Client: A methionine on a target helix sits amid the surface my nanobody is modeled to cover. The target is a carrier domain-containing protein from a Flavobacteriales bacterium.

Target: MSLNEVTLRERVRAALAPRLAEMGLTQADVGDGMSLTQSGVLDSFALMELIGGLEQALGVELDFEAIEPERITTVKGLASAFAQALAA

Starting nanobody: EVQLVESGGGLVQAGGFLRLSCELRGSTISGKFIAWFRQAPGKEREFVAGMGSSIYYAEFVKGRFTISRDNAKSTVYLQMSSLKPEDTAIYFCARVRVLFGKVFVLPNTYWGRGTQVTVSS

Computed backbone of the complex, before any changes:
Amino acid sequence: MSLNEVTLRERVRAALAPRLAEMGLTQADVGDGMSLTQSGVLDSFALMELIGGLEQALGVELDFEAIEPERITTVKGLASAFAQALAA
Amino acid sequence: EVQLVESGGGLVQAGGFLRLSCELRGSTISGKFIAWFRQAPGKEREFVAGMGSSIYYAEFVKGRFTISRDNAKSTVYLQMSSLKPEDTAIYFCARVRVLFGKVFVLPNTYWGRGTQVTVSS
Repeated sequence: MSLNEVTLRERVRAALAPRLAEMGLTQADVGDGMSLTQSGVLDSFALMELIGGLEQALGVELDFEAIEPERITTVKGLASAFAQALAA
Repeated sequence: EVQLVESGGGLVQAGGFLRLSCELRGSTISGKFIAWFRQAPGKEREFVAGMGSSIYYAEFVKGRFTISRDNAKSTVYLQMSSLKPEDTAIYFCARVRVLFGKVFVLPNTYWGRGTQVTVSS
């Protein structure tokens, strides 16, 4: 497991924390492979805002047209996508 | 610093043609989705057309406008034909995001200053 991807999952989870708190959920309630949109944790606008914030903090932009939408709806998939964008 | 610069607006008669240009300065246009919006007096800004890897048109366009790009010039064009008085508006280009087939305008979206299009009857 690359150190970069571990750190990125932590970054994604930190970005989720305010939303989880609003819902009365904890990090343990959110699996790395759980769909954030199908679970109702985020609607599509909230997901886009979360991604935009991560992009700004990390200094990189994801190409949504090059990424399967399902990949960026999970903690694992977002971390992987950002790891690839940062490596480029 | 990233800037979007619109040009090509003007006064035309109904049925006429215009080509709008949107130049992205300070960044590569590659991998970015650039969209045209318009705002008529007293109305909200509305999506017209956008282009990245895919092309999207608003329903009211109905084949009258064509969006294209020239990567070497970092420029997106909107070719407008069969113009109607209801097309009168300030036209803005913006860098936007697309996810799940939807266009998202975020608080940090880059906007141009706009170019006026006036279509007389």

Consultant: That is target M48, in a hydrophobic patch bordered by acidic residues. The binder's CDR3 surrounds it with R97, L99, F104 and L106, while CDR2 meets target E65. Numbering is sequential along each chain, not by antibody convention. Both the structures and the effects on binding are computed, and none is tested by experiment.

Client: Binder S53 rests against target E65 and hydrogen-bonds to it through backbone and side chain. Which way, if any, would S53D move binding?

Consultant: Predicted binding stays about level, so the starting design remains the incumbent. D53 keeps the backbone bond and packing but loses the other bond and brings two negative charges together. The backbone may matter most here.

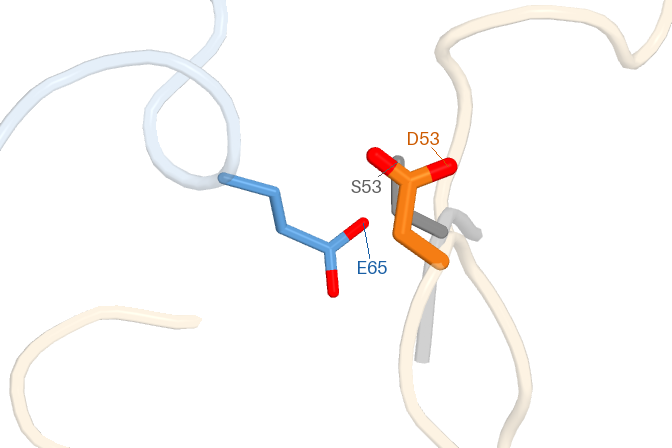
S53D beside target E65, with the old side chain gray, the new one orange and the target residue blue. Throughout, dashed lines are the polar contacts of just the one model drawn; the text counts only contacts that most of the models share.

Client: Binder V103 has no steady target contact. Does V103G compromise binding relative to the incumbent?

Consultant: Yes, in the prediction it does, and no reliable bound arrangement emerges. Contacts don't explain this, though glycine may loosen the loop that presents neighboring binder F104.

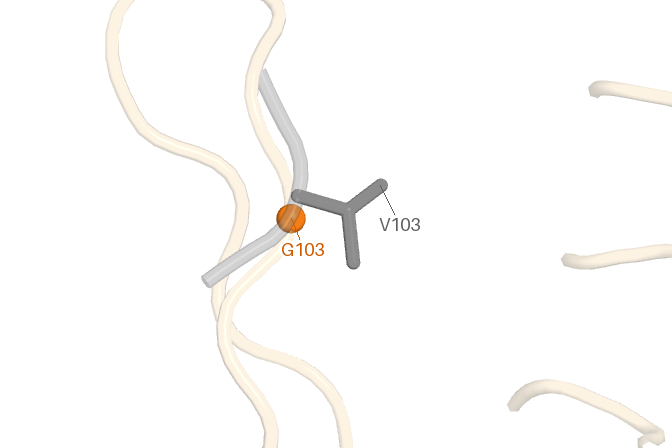
V103G, with no target residue near enough to draw.

Client: Binder K32 grazes target E61, F33 grazes target E65, F104 covers target S44, F45 and M48, and V105 has no regular partner. K32R+F33Y+F104I+V105I: good idea or bad?

Consultant: Bad idea; predicted binding drops, and the pose becomes uncertain. Losing the broad ring at 104 is a plausible cause, but the four substitutions can't be separated.

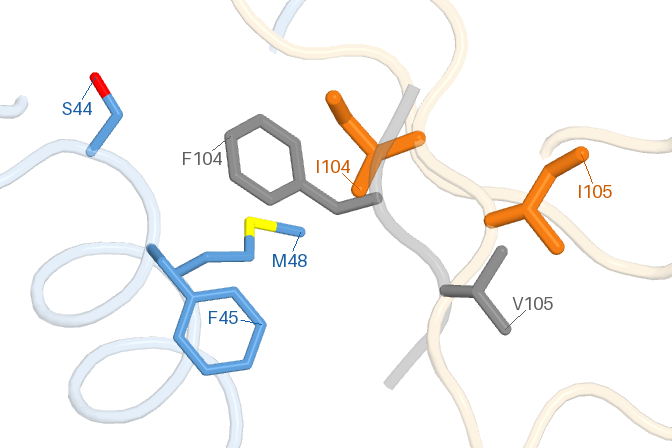
F104I+V105I near target S44, F45 and M48.

Client: Binder L99 nestles against target M48, F64 and I72. In what direction would L99Y move binding?

Consultant: Downward, by the prediction. The candidate has no convincing placement, perhaps because tyrosine pushes extra bulk and a polar hydroxyl into a greasy recess.

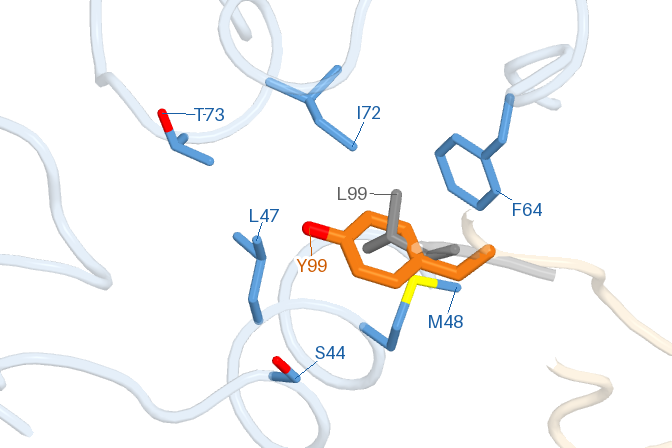
L99Y among target S44, L47, M48, F64, I72 and T73.

Client: Binder S54 makes a backbone hydrogen bond to target E65. Does S54N compromise binding?

Consultant: No, it is expected to roughly match the incumbent, which stays. N54 keeps that bond and adds another to E65, but the addition may merely replace a bond to water.

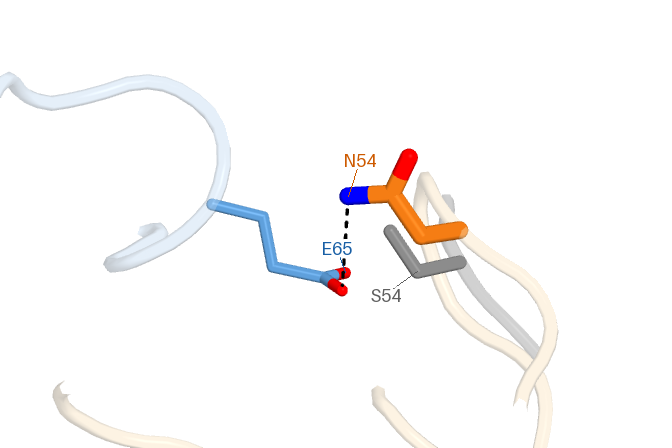
S54N next to target E65.

Client: Is S30N+K32R+G52S+F104I a good or bad idea? Binder S30 has no steady contact, K32 and G52 brush target E61 and E65 respectively, and F104 lies on target S44, F45 and M48.

Consultant: A bad one; computed binding falls, with no dependable pose. F104I again accompanies a loss, but so does K32R, so suspicion of the missing ring remains an inference.

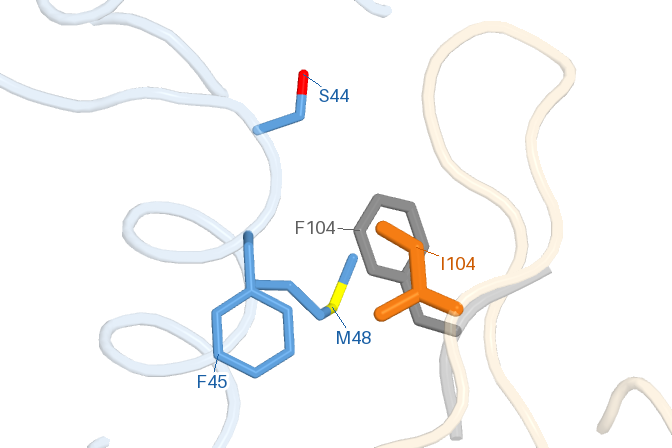
F104I against target S44, F45 and M48.

Client: Binder F33 and G52 both skim target E65, Y56 makes no lasting contact, and F104 covers that same patch. Where would F33Y+G52K+Y56H+F104V take binding?

Consultant: Downward in the model, which cannot settle on a complex. Valine may be too short to span the surface phenylalanine covers, although the other substitutions could contribute.

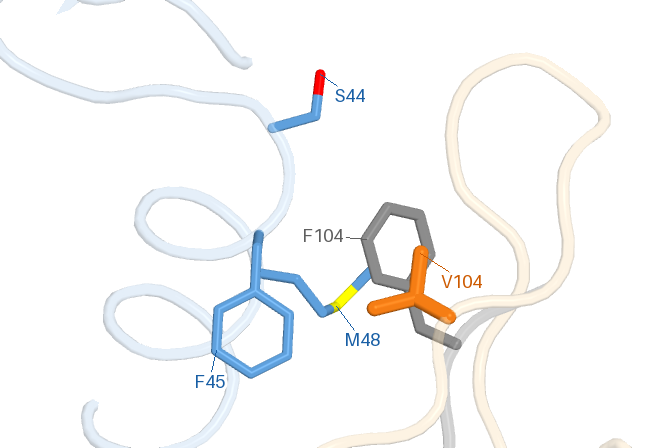
F104V facing target S44, F45 and M48.

Client: Binder F100 leans on target S44, L47 and P69. Does F100L compromise binding?

Consultant: No, it's a predicted improvement and becomes the incumbent. L100 touches target P69 and T73. Elsewhere, binder L99 gains target L47, binder K102 hydrogen-bonds to target S44, and binder F33 settles against target E65. The smaller hydrophobic side chain probably lets the loop seat more comfortably.

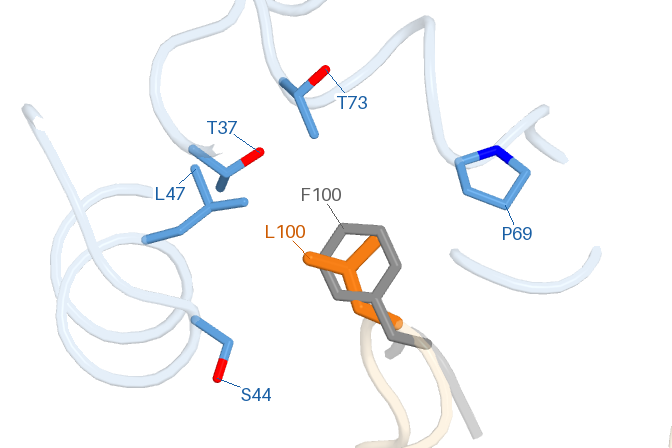
F100L with target T37, S44, L47, P69 and T73.

Client: Binder R97 lies along target M48 and F64, salt-bridges to E55 and hydrogen-bonds to the L62 backbone. Binder F33 and S53 contact target E65, and L99 fills its recess. F33I+S53Y+R97E+L99F: good idea or bad?

Consultant: Bad idea; predicted binding drops sharply, leaving no trustworthy pose. R97E would face target E55 with a like charge, and L99F may crowd the recess, but neither is isolated here.

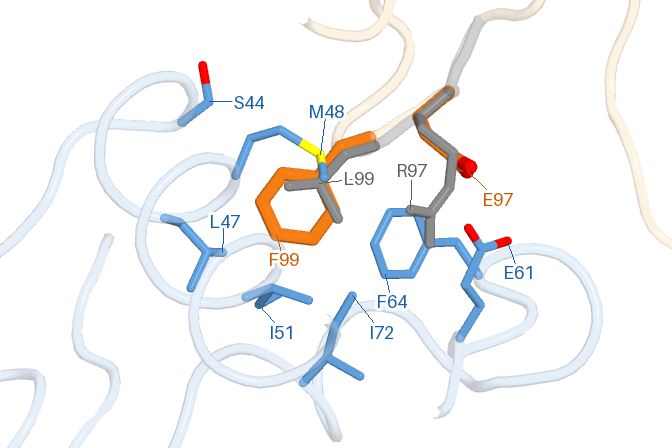
R97E+L99F laid onto the earlier design's pose, with target S44, L47, M48, I51, E61, F64 and I72.

Client: Binder G52 hardly reaches target E65, S53 bonds to it, I55 has no stable contact, and K102 hydrogen-bonds to target S44. Which way would G52Q+S53D+I55T+K102E move binding?

Consultant: Upward, the prediction says, making this the incumbent. Q52 hydrogen-bonds to target D63 and lies against E65, which binder F33 no longer rests on. D53 keeps the backbone bond despite the like charge, T55 stays unengaged, and E102 retains the bond to target S44. Glutamine's reach is an appealing explanation, but the gain belongs to the group.

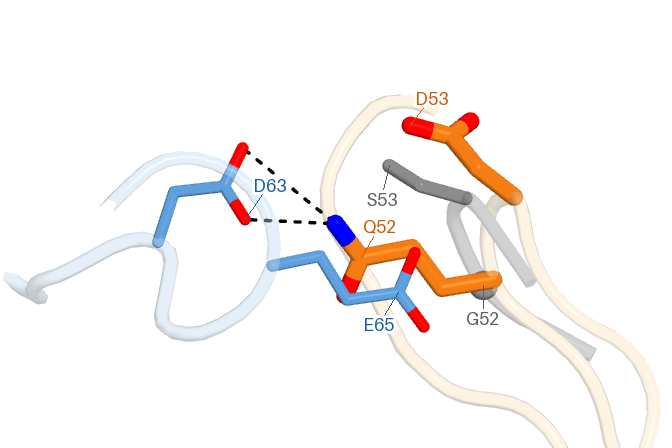
G52Q+S53D beside target D63 and E65.

Client: Binder L99 now contacts target L47, M48, I51, F64 and I72. Does L99I compromise binding?

Consultant: Yes, severely, as modeled. No credible pose remains. Isoleucine matches leucine in size but branches nearer the backbone, so together with L99Y this suggests the recess selects for shape as well as greasiness.

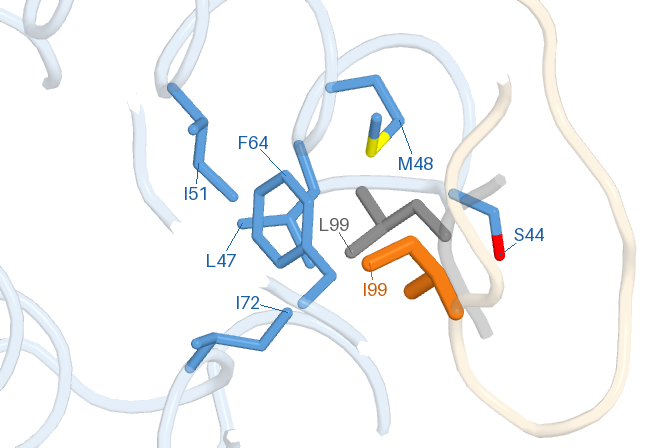
L99I among target S44, L47, M48, I51, F64 and I72.

Client: Binder R97 still engages target M48, E55, L62 and F64. R97H: good idea or bad?

Consultant: Bad idea; expected affinity plunges, and the binder's placement is unresolved. Histidine is shorter and mostly neutral, so it probably cannot combine arginine's packing, salt bridge and hydrogen bond.

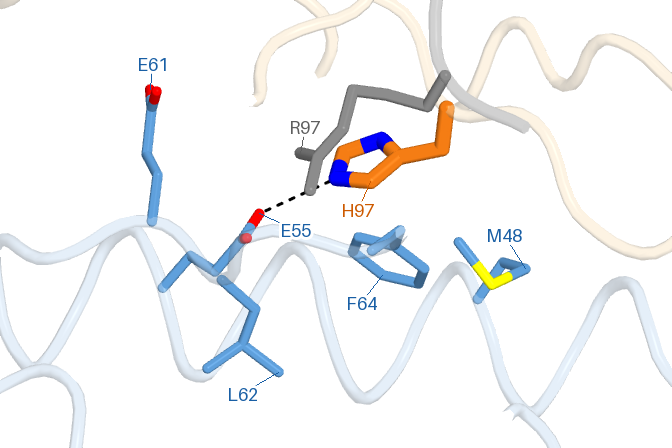
R97H with target M48, E55, E61, L62 and F64.

Client: Binder R95 salt-bridges to target E61, while binder R97, L99 and F104 surround target M48. In what direction would R95I+R97T+L99I+F104V move binding?

Consultant: Steeply downward in the prediction, without a reliable complex. L99I is already costly alone, and removing both salt-bridging arginines likely adds to the trouble.

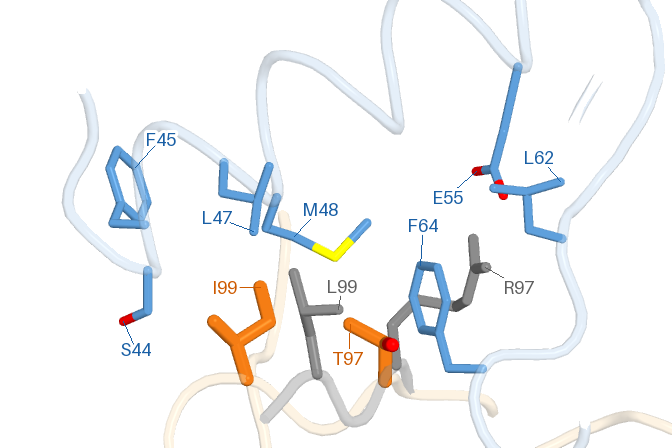
R97T+L99I laid onto the earlier design's pose, with target S44, F45, L47, M48, E55, L62 and F64.

Client: Binder S54 bonds to target E65, R95 pairs with target E61, L100 now touches target T73, and F104 covers its usual patch. Does S54I+R95S+L100K+F104M compromise binding?

Consultant: Yes, the computed loss is large, and no clear docking emerges. A lost salt bridge, a charge beside the hydrophobic patch and a missing ring could each play a part.

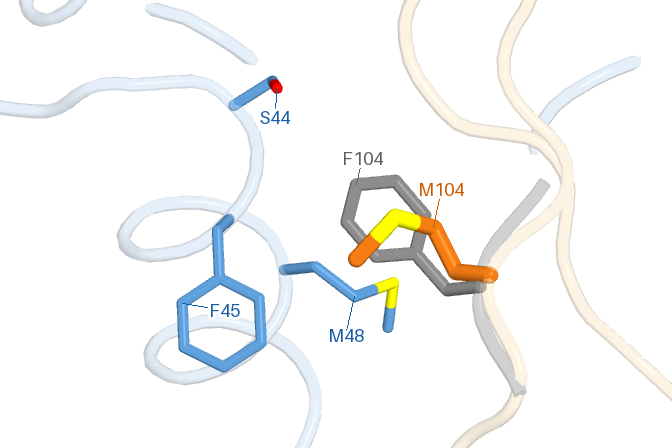
F104M laid onto the earlier design's pose, near target S44, F45 and M48.

Client: Binder Y56 now just brushes target E65. Y56I: good idea or bad?

Consultant: Good idea; predicted affinity rises greatly, and this candidate becomes the incumbent. I56 has no steady target contact, but binder S54 gains a hydrogen bond to target E65. Isoleucine may help position CDR2, though the contacts hardly explain so large a gain.

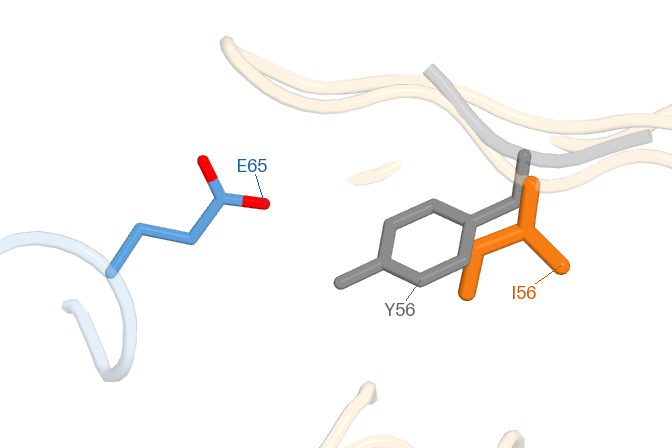
Y56I near target E65.

Client: Binder G31 and V98 graze target D63 and F64 respectively, F104 covers target S44, F45 and M48, and L106 also touches M48. Where would G31H+V98F+F104S+L106E send binding?

Consultant: Far downward, by the model, with the pose in doubt. Serine and glutamate would replace the hydrophobic cover over target M48 with polar groups, a likely cause that this combination can't confirm.

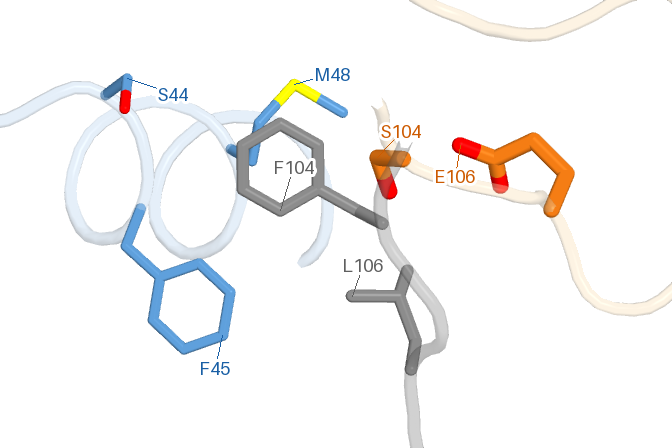
F104S+L106E by target S44, F45 and M48.

Client: Binder Q52 hydrogen-bonds to target D63 and rests on E65. Does Q52L compromise binding relative to the incumbent?

Consultant: Yes, predicted binding is much weaker. L52 still touches target E65 but cannot make the bond to D63, and binder L106 loses contact with target M48. Since leucine is similar in size, glutamine's polar amide appears to be what counts.

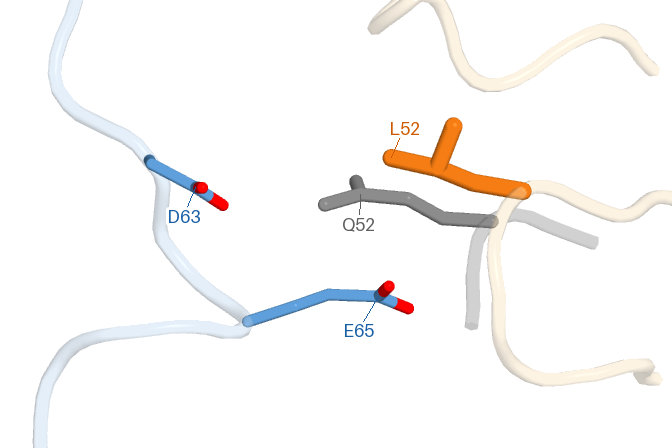
Q52L beside target D63 and E65.

Client: Which design comes out best overall?

Consultant: The one carrying G52Q+S53D+I55T+Y56I+F100L+K102E. It is predicted to bind far better than the start, with a confidently modeled interface.

Its sequence: EVQLVESGGGLVQAGGFLRLSCELRGSTISGKFIAWFRQAPGKEREFVAGMQDSTIYAEFVKGRFTISRDNAKSTVYLQMSSLKPEDTAIYFCARVRVLLGEVFVLPNTYWGRGTQVTVSS

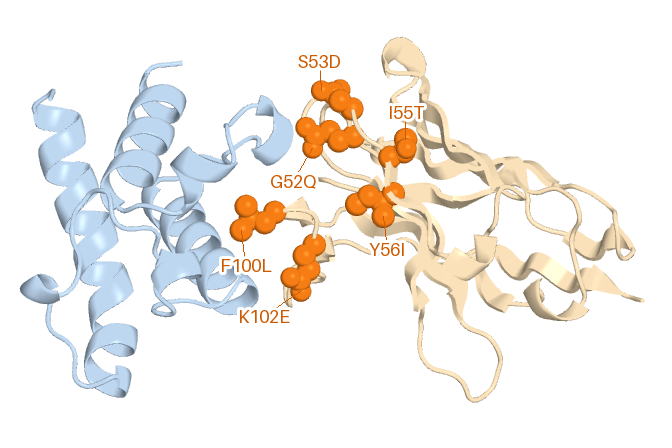
The final complex, with the target pale blue, the binder pale orange and side chains that differ from the start as orange spheres.

Client: So what does this target want from a binder?

Consultant: The predictions favor a closely fitted hydrophobic CDR3 around target M48, with polar partners for the acidic border. The clearest preferences are leucine at binder 99, shaped to the recess, and arginine at 97, reaching across the patch to target E55. At binder 100, leucine is preferred to phenylalanine. Binder F104 and L106 cover M48, and binder R95 pairs with target E61; all seem worth keeping, though they change only in combinations.

In CDR2, the models favor glutamine at 52 for target D63 and isoleucine over tyrosine at 56. Binder 53 and 54 tolerate the small polar replacements tried, which preserve their backbone bonds to target E65.

The predictions argue against rings or early branching at binder 99, shorter or acidic side chains at 97, leucine at 52, and small or polar replacements over target M48. They also disfavor glycine at binder 103, even though the valine there makes no steady contact with the target.